The target is an ASCH domain-containing protein from an uncultured Desulfovibrio species.

Target sequence, possibly a single domain of the protein: MIYPVISIRQPWAALILLGLKDIENRSWPLPDAYVGVPILLHSSKASRFDPQSINREAHRRGMCILPCDARHVARTGCILGAIVFDGCQGNFGTPQSRWCDEDALFWWHIQEVTRLPQPIPASGHLRFWTFDLV

Starting nanobody binder, numbered sequentially along the chain: QVQLVESGGGSVQAGGSLRLSCAASGVLAENAPLGWFRQAPGKQREFVAAIVRANGKTYYADSVKGRFTITRDNAKNTMYLQMDSLKPEDTAVYYCNAKDLDSGGKLLDYWGQGTQVTVSS

Folding the sequences together gives this model.
Amino acid sequence: MIYPVISIRQPWAALILLGLKDIENRSWPLPDAYVGVPILLHSSKASRFDPQSINREAHRRGMCILPCDARHVARTGCILGAIVFDGCQGNFGTPQSRWCDEDALFWWHIQEVTRLPQPIPASGHLRFWTFDLV
Amino acid sequence: QVQLVESGGGSVQAGGSLRLSCAASGVLAENAPLGWFRQAPGKQREFVAAIVRANGKTYYADSVKGRFTITRDNAKNTMYLQMDSLKPEDTAVYYCNAKDLDSGGKLLDYWGQGTQVTVSS
């Protein structure tokens, strides 16, 4: 089955999958074809990623850290789960979330997240790409 | 550098119409949103309407939905705000806005000089 995929850098990918981060910050608008559609979340490869940054970024926004082991979602270069976006707002109104980046042109709202049972290693691509989840 | 020039402001009776124009000079990113904001005396500047240049998608503040229409002419690098069924509460200075990113990904925020709209009861 071929699914749409989007690549997101850590620690933001983990924060989304933990249900803490409800905004994806982008320089381009969410295409209408992807509103309400399950999209696989791929964590971008990185030579340096400090898993403690997940905790720090949550704390900077006044959020509690869940006691669960986040190791499954702290991976890089992997498909980790799926997300559903329900809409997109341009950076021209009052931010609706603590996760809206003032330097982003668009704020994509995340309605739903699910995690895969096991991470799937994959190479990432820009914007939306596709993956055969066999 | 981007410069924005507004025109079309003026005075009108309640229930009347006005059409604002905003001409942009310079180069803007294809996905850059163009918008209108307004500021009444003693109040904070508030969002009115926006349009994305590349796909024409529009956004409106709830207070103007159904009465205002934003459109674009990409060939002239101009956007328009058609304001119908005007109310005294629409009285404000209207500002054209454009957002873009520099080469380092930093937000650039451009504003016009403002044009006065006055709606009499």
């Amino acid at each position: 089955m071929i699914y749409p995929v989007i690549s997101i850098r850590q620690p933001w990918a983990a924060l989304i999958l933990l249900g803490l981060k409800d905004i994806e910050n982008r320089s381009w608008p969410l295409p209408d074809a992807y509103v309400g559609v399950p999209i696989l979340l791929h964590s971008s490869k990185a030579s340096r990623f400090d898993p403690q940054s997940i905790n720090r970024e949550a704390h900077r926004r006044g959020m509690c850290i869940l006691p669960c082991d986040a190791r499954h979602v702290a991976r890089t270069g992997c498909i980790l789960g799926a997300i559903v976006f329900d809409g997109c707002q341009g950076n021209f109104g009052t931010p609706q979330s603590r996760w809206c980046d003032e330097d982003a042109l668009f704020w994509w709202h995340i309605q739903e997240v699910t995690r895969l049972p096991q991470p799937i290693p994959a190479s990432g691509h820009l914007r939306f790409w596709t993956f055969d989840l066999v | 550098q981007v410069q924005l020039v507004e025109s079309g402001g003026g005075s009108v009776q309640a229930g009347g119409s006005l059409r604002l124009s905003c001409a942009a000079s310079g180069v803007l990113a294809e996905n850059a949103p163009l918008g209108w904001f307004r500021q009444a005396p003693g109040k904070q500047r508030e969002f009115v309407a926006a349009i994305v240049r590349a796909n024409g998608k529009t956004y409106y503040a709830d207070s103007v939905k159904g009465r205002f229409t934003i459109t674009r002419d990409n060939a002239k690098n101009t956007m328009y705000l058609q304001m119908d069924s005007l109310k005294p509460e629409d009285t404000a200075v209207y500002y054209c806005n454009a957002k873009d990113l520099d080469s380092g990904g930093k937000l650039l925020d451009y504003w016009g000089q403002g044009t006065q709209v006055t709606v009499s009861s």

Every structure and binding outcome below is computed, and none has been measured.

The first variant carries Leu101Ser in the binder's CDR3, where the leucine rests against target Leu105. The swap may render the binder less potent than the parent sequence, meaning the best design so far. The model gives no reliable binding arrangement, so there are no new contacts to read. Serine is short and polar, and probably cannot replace the nonpolar contact between the two leucines.

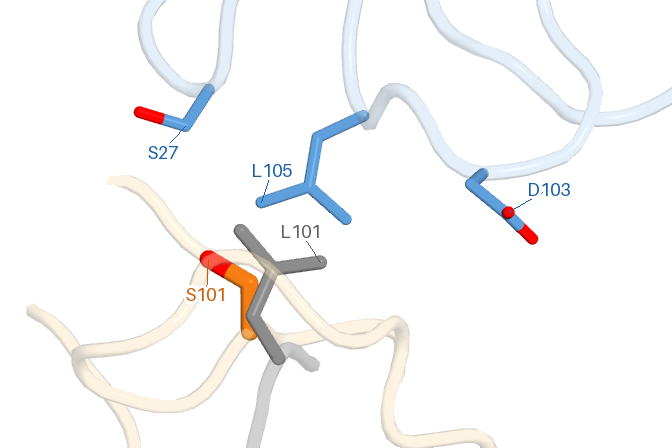
Leu101Ser is shown with target Ser27, Asp103 and Leu105, the old side chain in gray, the new one in orange and the target's residues in blue. In every panel, a dashed line is a polar contact in that particular model; the text goes by what most predictions agree on, which may be fewer bonds.

Leu101Phe replaces the same leucine, beside target Leu105, with an aromatic residue. Predicted binding comes out weaker than for the parent sequence, and the binder's placement is again uncertain. Phenylalanine is just as nonpolar, so hydrophobicity alone seems insufficient here. A flat, rigid ring may fit the space poorly.

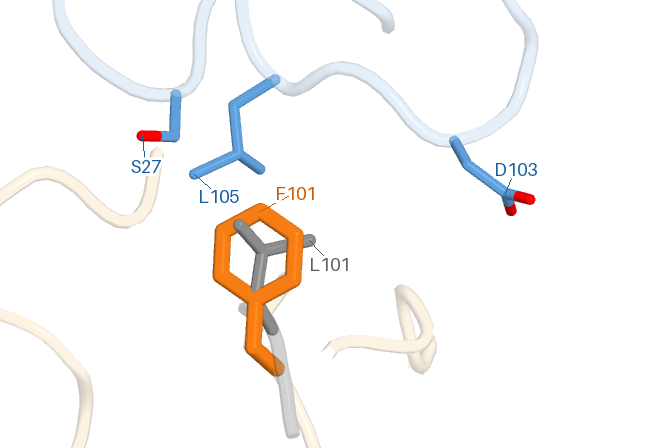
Leu101Phe is shown with target Ser27, Asp103 and Leu105.

Further along CDR3, Leu107Tyr changes a residue that lies against target Asp103. For this variant, predicted affinity falls, and no dependable complex emerges. The larger ring may crowd the target loop, though there are no contacts to confirm this.

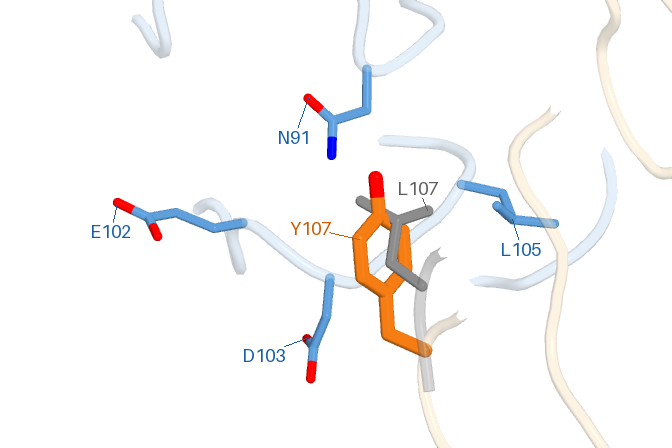
Leu107Tyr is shown with target Asn91, Glu102, Asp103 and Leu105.

In CDR1, binder Asn31 touches target Trp28 and Pro29. When Asn31Tyr is introduced, the modelled complex is tighter. The tyrosine keeps both contacts and adds a hydrogen bond to target Arg127. Its ring likely offers a broad face to the tryptophan and proline while extending a hydroxyl toward the arginine. This variant becomes the parent sequence.

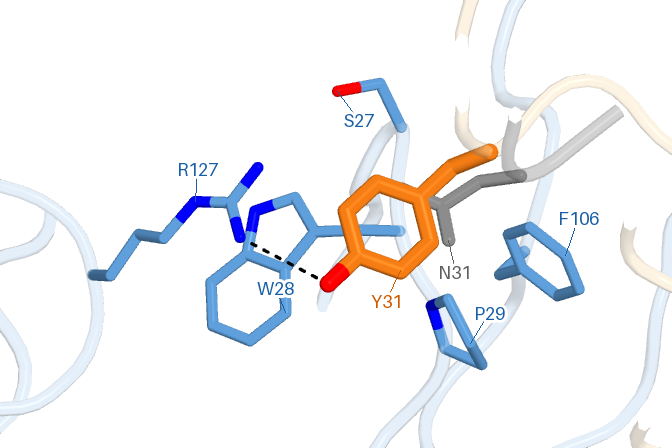
Asn31Tyr is shown with target Ser27, Trp28, Pro29, Phe106 and Arg127.

Lys99Leu alters a CDR3 lysine that leans on target Phe92. The swap may render the binder far less potent than the parent sequence, and the model cannot place it with confidence. Leucine might seem a natural partner for phenylalanine, but lysine also has a hydrocarbon stretch, longer and unbranched. Its reach, its charged tip or both may be needed.

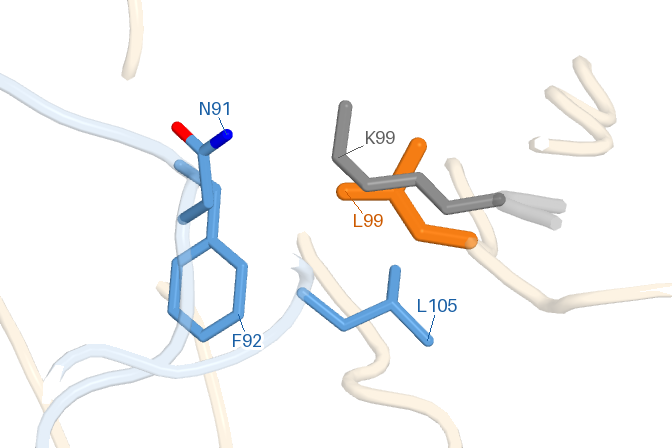
Lys99Leu is shown with target Asn91, Phe92 and Leu105.

Tyr31Glu puts an acid in place of the binder tyrosine that contacts target Trp28 and Pro29 and hydrogen-bonds to Arg127. Predicted binding comes out weaker, with no well-defined complex. Glutamate could in principle pair with the arginine, but it gives up the ring that probably suits the tryptophan and proline.

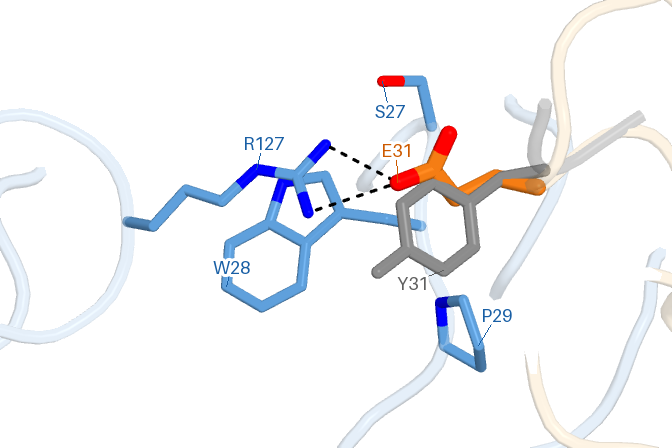
Tyr31Glu is shown with target Ser27, Trp28, Pro29 and Arg127.

Binder Pro33, in CDR1, sits against target Phe92 and Phe106. For the Pro33Ile variant, predicted affinity rises. Isoleucine retains both phenylalanines and also reaches target Gly90 and Leu105, which suggests that it fills this largely nonpolar patch more completely. Elsewhere, binder Tyr31 picks up target Phe106, binder Lys99 meets target Asn91, and binder Tyr59 forms a hydrogen bond to the backbone of target Cys88. Some of the benefit may therefore come from a shift in the whole interface. Ile33 joins Tyr31 in the parent sequence.

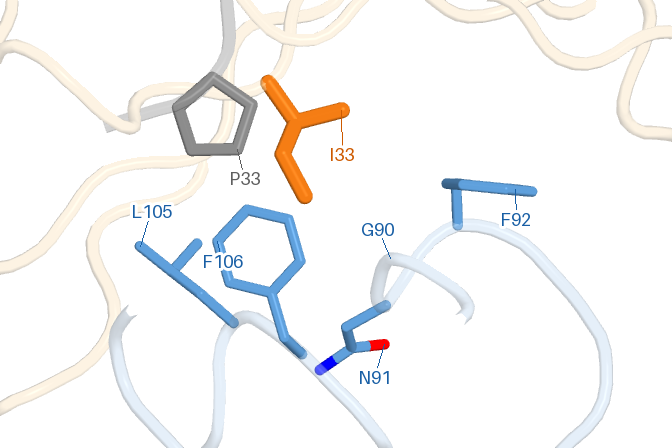
Pro33Ile is shown with target Gly90, Asn91, Phe92, Leu105 and Phe106.

Binder Leu101 now touches target Ser27 as well as Leu105. When Leu101Trp is introduced, the modelled complex is much weaker, and its geometry is unresolved. Together with the phenylalanine result, this suggests that the site accommodates bulky rings poorly.

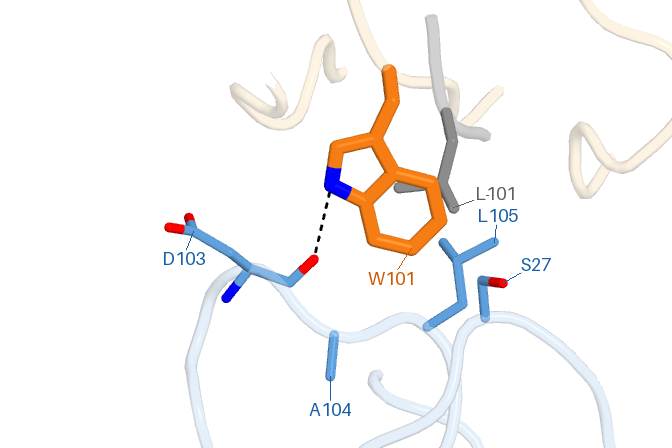
Leu101Trp is shown with target Ser27, Asp103, Ala104 and Leu105.

Tyr31Ile/Ile33Val changes two CDR1 residues at once. The tyrosine contacts target Trp28, Pro29 and Phe106, and the isoleucine contacts Gly90, Phe92, Leu105 and Phe106. The pair may render the binder far less potent than the parent sequence, and no trustworthy arrangement is found. One swap removes a ring and its hydroxyl, while the other shortens a side chain by one carbon. Either could loosen the fit, and this variant cannot separate their effects.

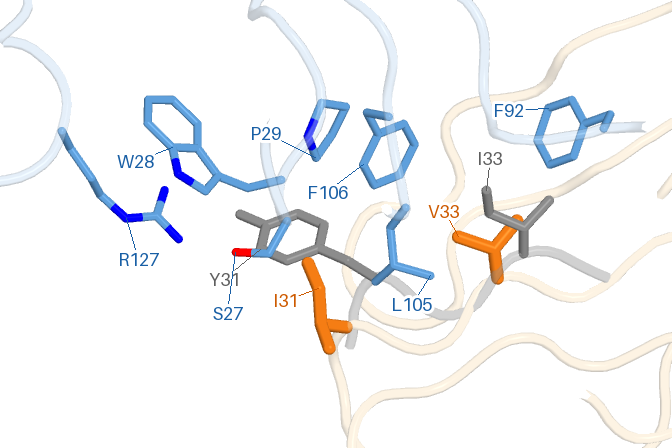
Tyr31Ile/Ile33Val is shown with target Ser27, Trp28, Pro29, Phe92, Leu105, Phe106 and Arg127.

Asp100Trp replaces a CDR3 aspartate that only grazes target Leu105. Predicted binding comes out much weaker, and the model settles on no clear placement. So light a contact does not explain the loss. The aspartate may help shape the binder's own loop, or tryptophan may simply be too large.

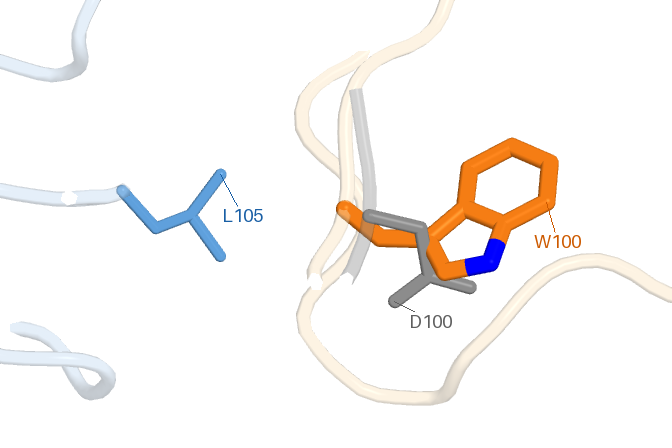
Asp100Trp is shown with target Leu105.

Tyr31Glu is now tried in the parent sequence containing Ile33, where the tyrosine lies against target Trp28, Pro29 and Phe106. Predicted affinity falls. This time the contacts can be read: glutamate keeps Trp28 and forms a salt bridge with target Arg127, but loses Pro29 and Phe106. The charge pair apparently does not repay the lost ring contacts, perhaps because charged groups must shed water to meet.

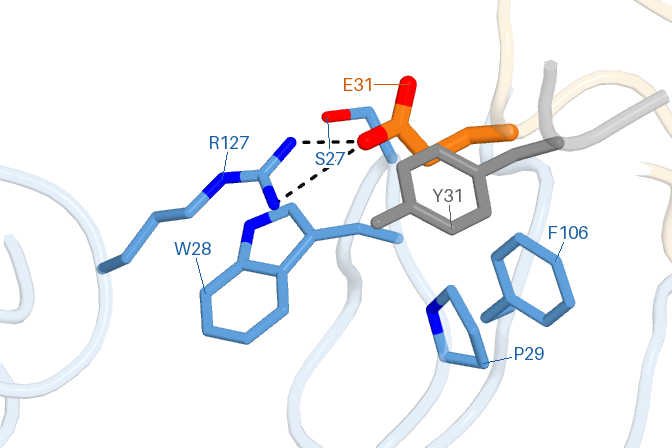
Tyr31Glu is shown with target Ser27, Trp28, Pro29, Phe106 and Arg127.

Tyr59Val/Lys99Asn alters two binder residues that share target Phe92. The CDR2 tyrosine also hydrogen-bonds to the backbone of target Cys88, and the lysine also touches Asn91. When both swaps are introduced, the modelled complex is much weaker and has no reliable geometry. Both replacements are shorter and could leave Phe92 less well covered, but neither can be blamed from this variant alone.

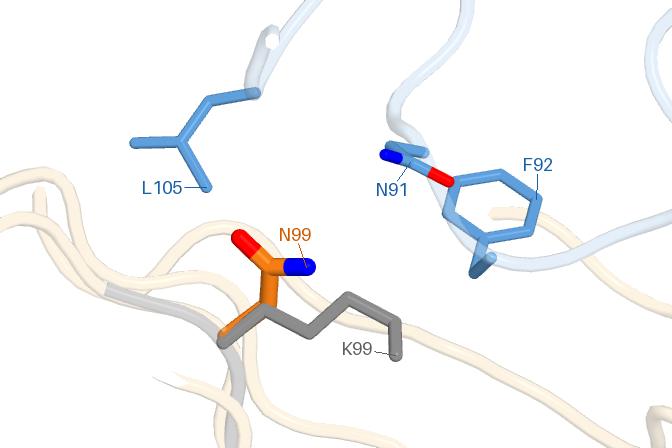
Lys99Asn is shown with target Asn91, Phe92 and Leu105, with the variant laid onto the earlier design's pose.

Tyr59Val by itself removes the same tyrosine, which contacts target Phe92 and the Cys88 backbone. It may render the binder less potent than the parent sequence. Valine still touches Phe92 but cannot make the side-chain hydrogen bond, and binder Lys99 loses its own contact with Phe92. Position 59 thus seems to need reach and a hydrogen-bond donor. The drop is smaller than for the double swap, which suggests that Lys99Asn adds a cost of its own.

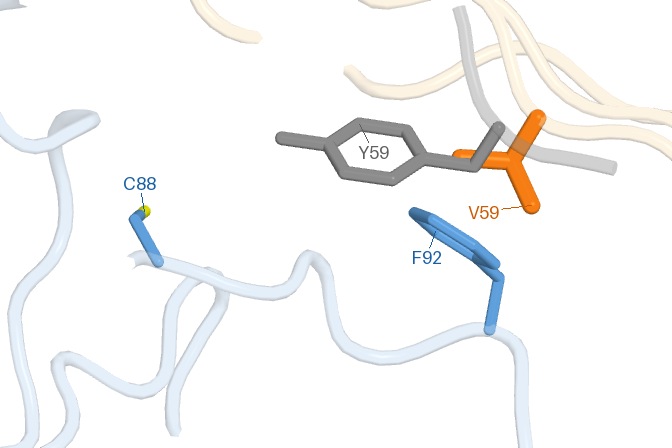
Tyr59Val is shown with target Cys88 and Phe92.

Arg53Pro changes a CDR2 residue that makes no consistent contact with the target. Predicted binding comes out stronger than for the parent sequence. The proline makes no lasting contact either, while binder Tyr59 loses its hydrogen bond to target Cys88 and binder Lys99 slips off target Phe92. The contacts therefore do not explain the gain. Proline restricts the backbone and might hold CDR2 in a useful shape, but that is conjecture. Pro53 is carried forward.

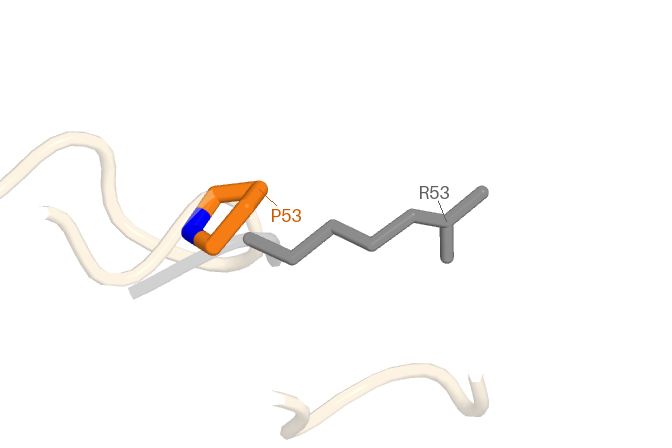
Arg53Pro is shown, with no target residue close enough to be drawn.

Ala54Ser/Tyr59Trp makes two swaps in CDR2. The alanine has no regular partner on the target, and the tyrosine now touches only target Phe92. For this variant, predicted affinity rises. Ser54 likewise finds no regular partner, whereas Trp59 spreads across target Cys88, Gln89, Phe92 and Phe106 and hydrogen-bonds to the Cys88 backbone. Binder Ile33 registers a renewed contact with target Phe92, and binder Lys57 gains one with target Cys88. The indole's broad surface and NH donor offer a plausible explanation, although neither swap is tested alone. Both enter the parent sequence.

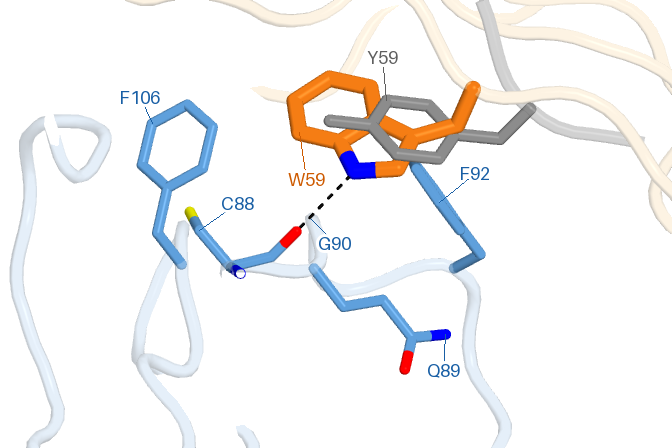
Tyr59Trp is shown with target Cys88, Gln89, Gly90, Phe92 and Phe106.

Leu101Arg puts a charged residue in place of the CDR3 leucine that touches target Ser27 and Leu105. When it is introduced, the modelled complex is about as tight as before. Arginine keeps both contacts, though binder Ile33 loses target Phe92. Its flexible hydrocarbon stem can probably stand in for leucine in a way that short serine and the rigid rings could not, although those were tried in earlier parent sequences. Leu101 stays.

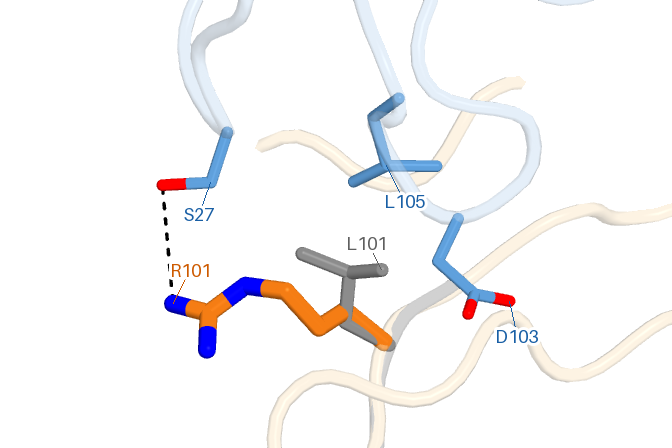
Leu101Arg is shown with target Ser27, Asp103 and Leu105.

The best design overall carries Asn31Tyr/Pro33Ile/Arg53Pro/Ala54Ser/Tyr59Trp. It is predicted to bind far better than the starting nanobody, and its interface is modelled with confidence.

Final sequence: QVQLVESGGGSVQAGGSLRLSCAASGVLAEYAILGWFRQAPGKQREFVAAIVPSNGKTWYADSVKGRFTITRDNAKNTMYLQMDSLKPEDTAVYYCNAKDLDSGGKLLDYWGQGTQVTVSS

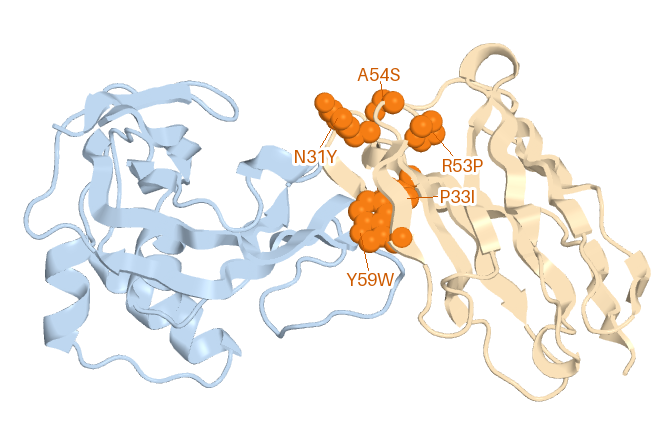
The whole final complex is shown with the target in pale blue, the binder in pale orange and the side chains that differ from the start as orange spheres.

The predictions favor a binder that closely surrounds target Phe92 and Phe106. In the final model, Phe92 meets binder Ile33, Ala50, Trp59 and Lys99, along with framework Phe37 and Phe47. Phe106 meets binder Tyr31, Ile33, Val52 and Trp59. At position 33, the favored choice is a branched nonpolar side chain large enough to reach target Gly90 and Leu105 too. Positions 31 and 59 appear to want aromatic rings that also hydrogen-bond: tyrosine to cover target Trp28 and Pro29 and reach Arg127, and tryptophan to lie along the target strand at Cys88 and Gln89. Pro53 is also favored, for reasons the contacts do not reveal, while the contribution of Ser54 is unknown.

In CDR3, the predictions favor keeping the long lysine at 99, the aspartate at 100 and the leucine at 107, which contacts target Asp103 and Leu105 and hydrogen-bonds to Asp103 through its backbone. Position 101 accepts leucine or arginine beside target Ser27 and Leu105. Salt bridges from binder Lys57 to target Asp32 and from binder Lys106 to target Asp103 complete the modelled interface, though no swap tests them. The changes predicted to weaken binding, and so best avoided, are bulky rings at 100, 101 or 107, shorter side chains at 59, 99 or 101, and trading the ring at 31 for a salt bridge.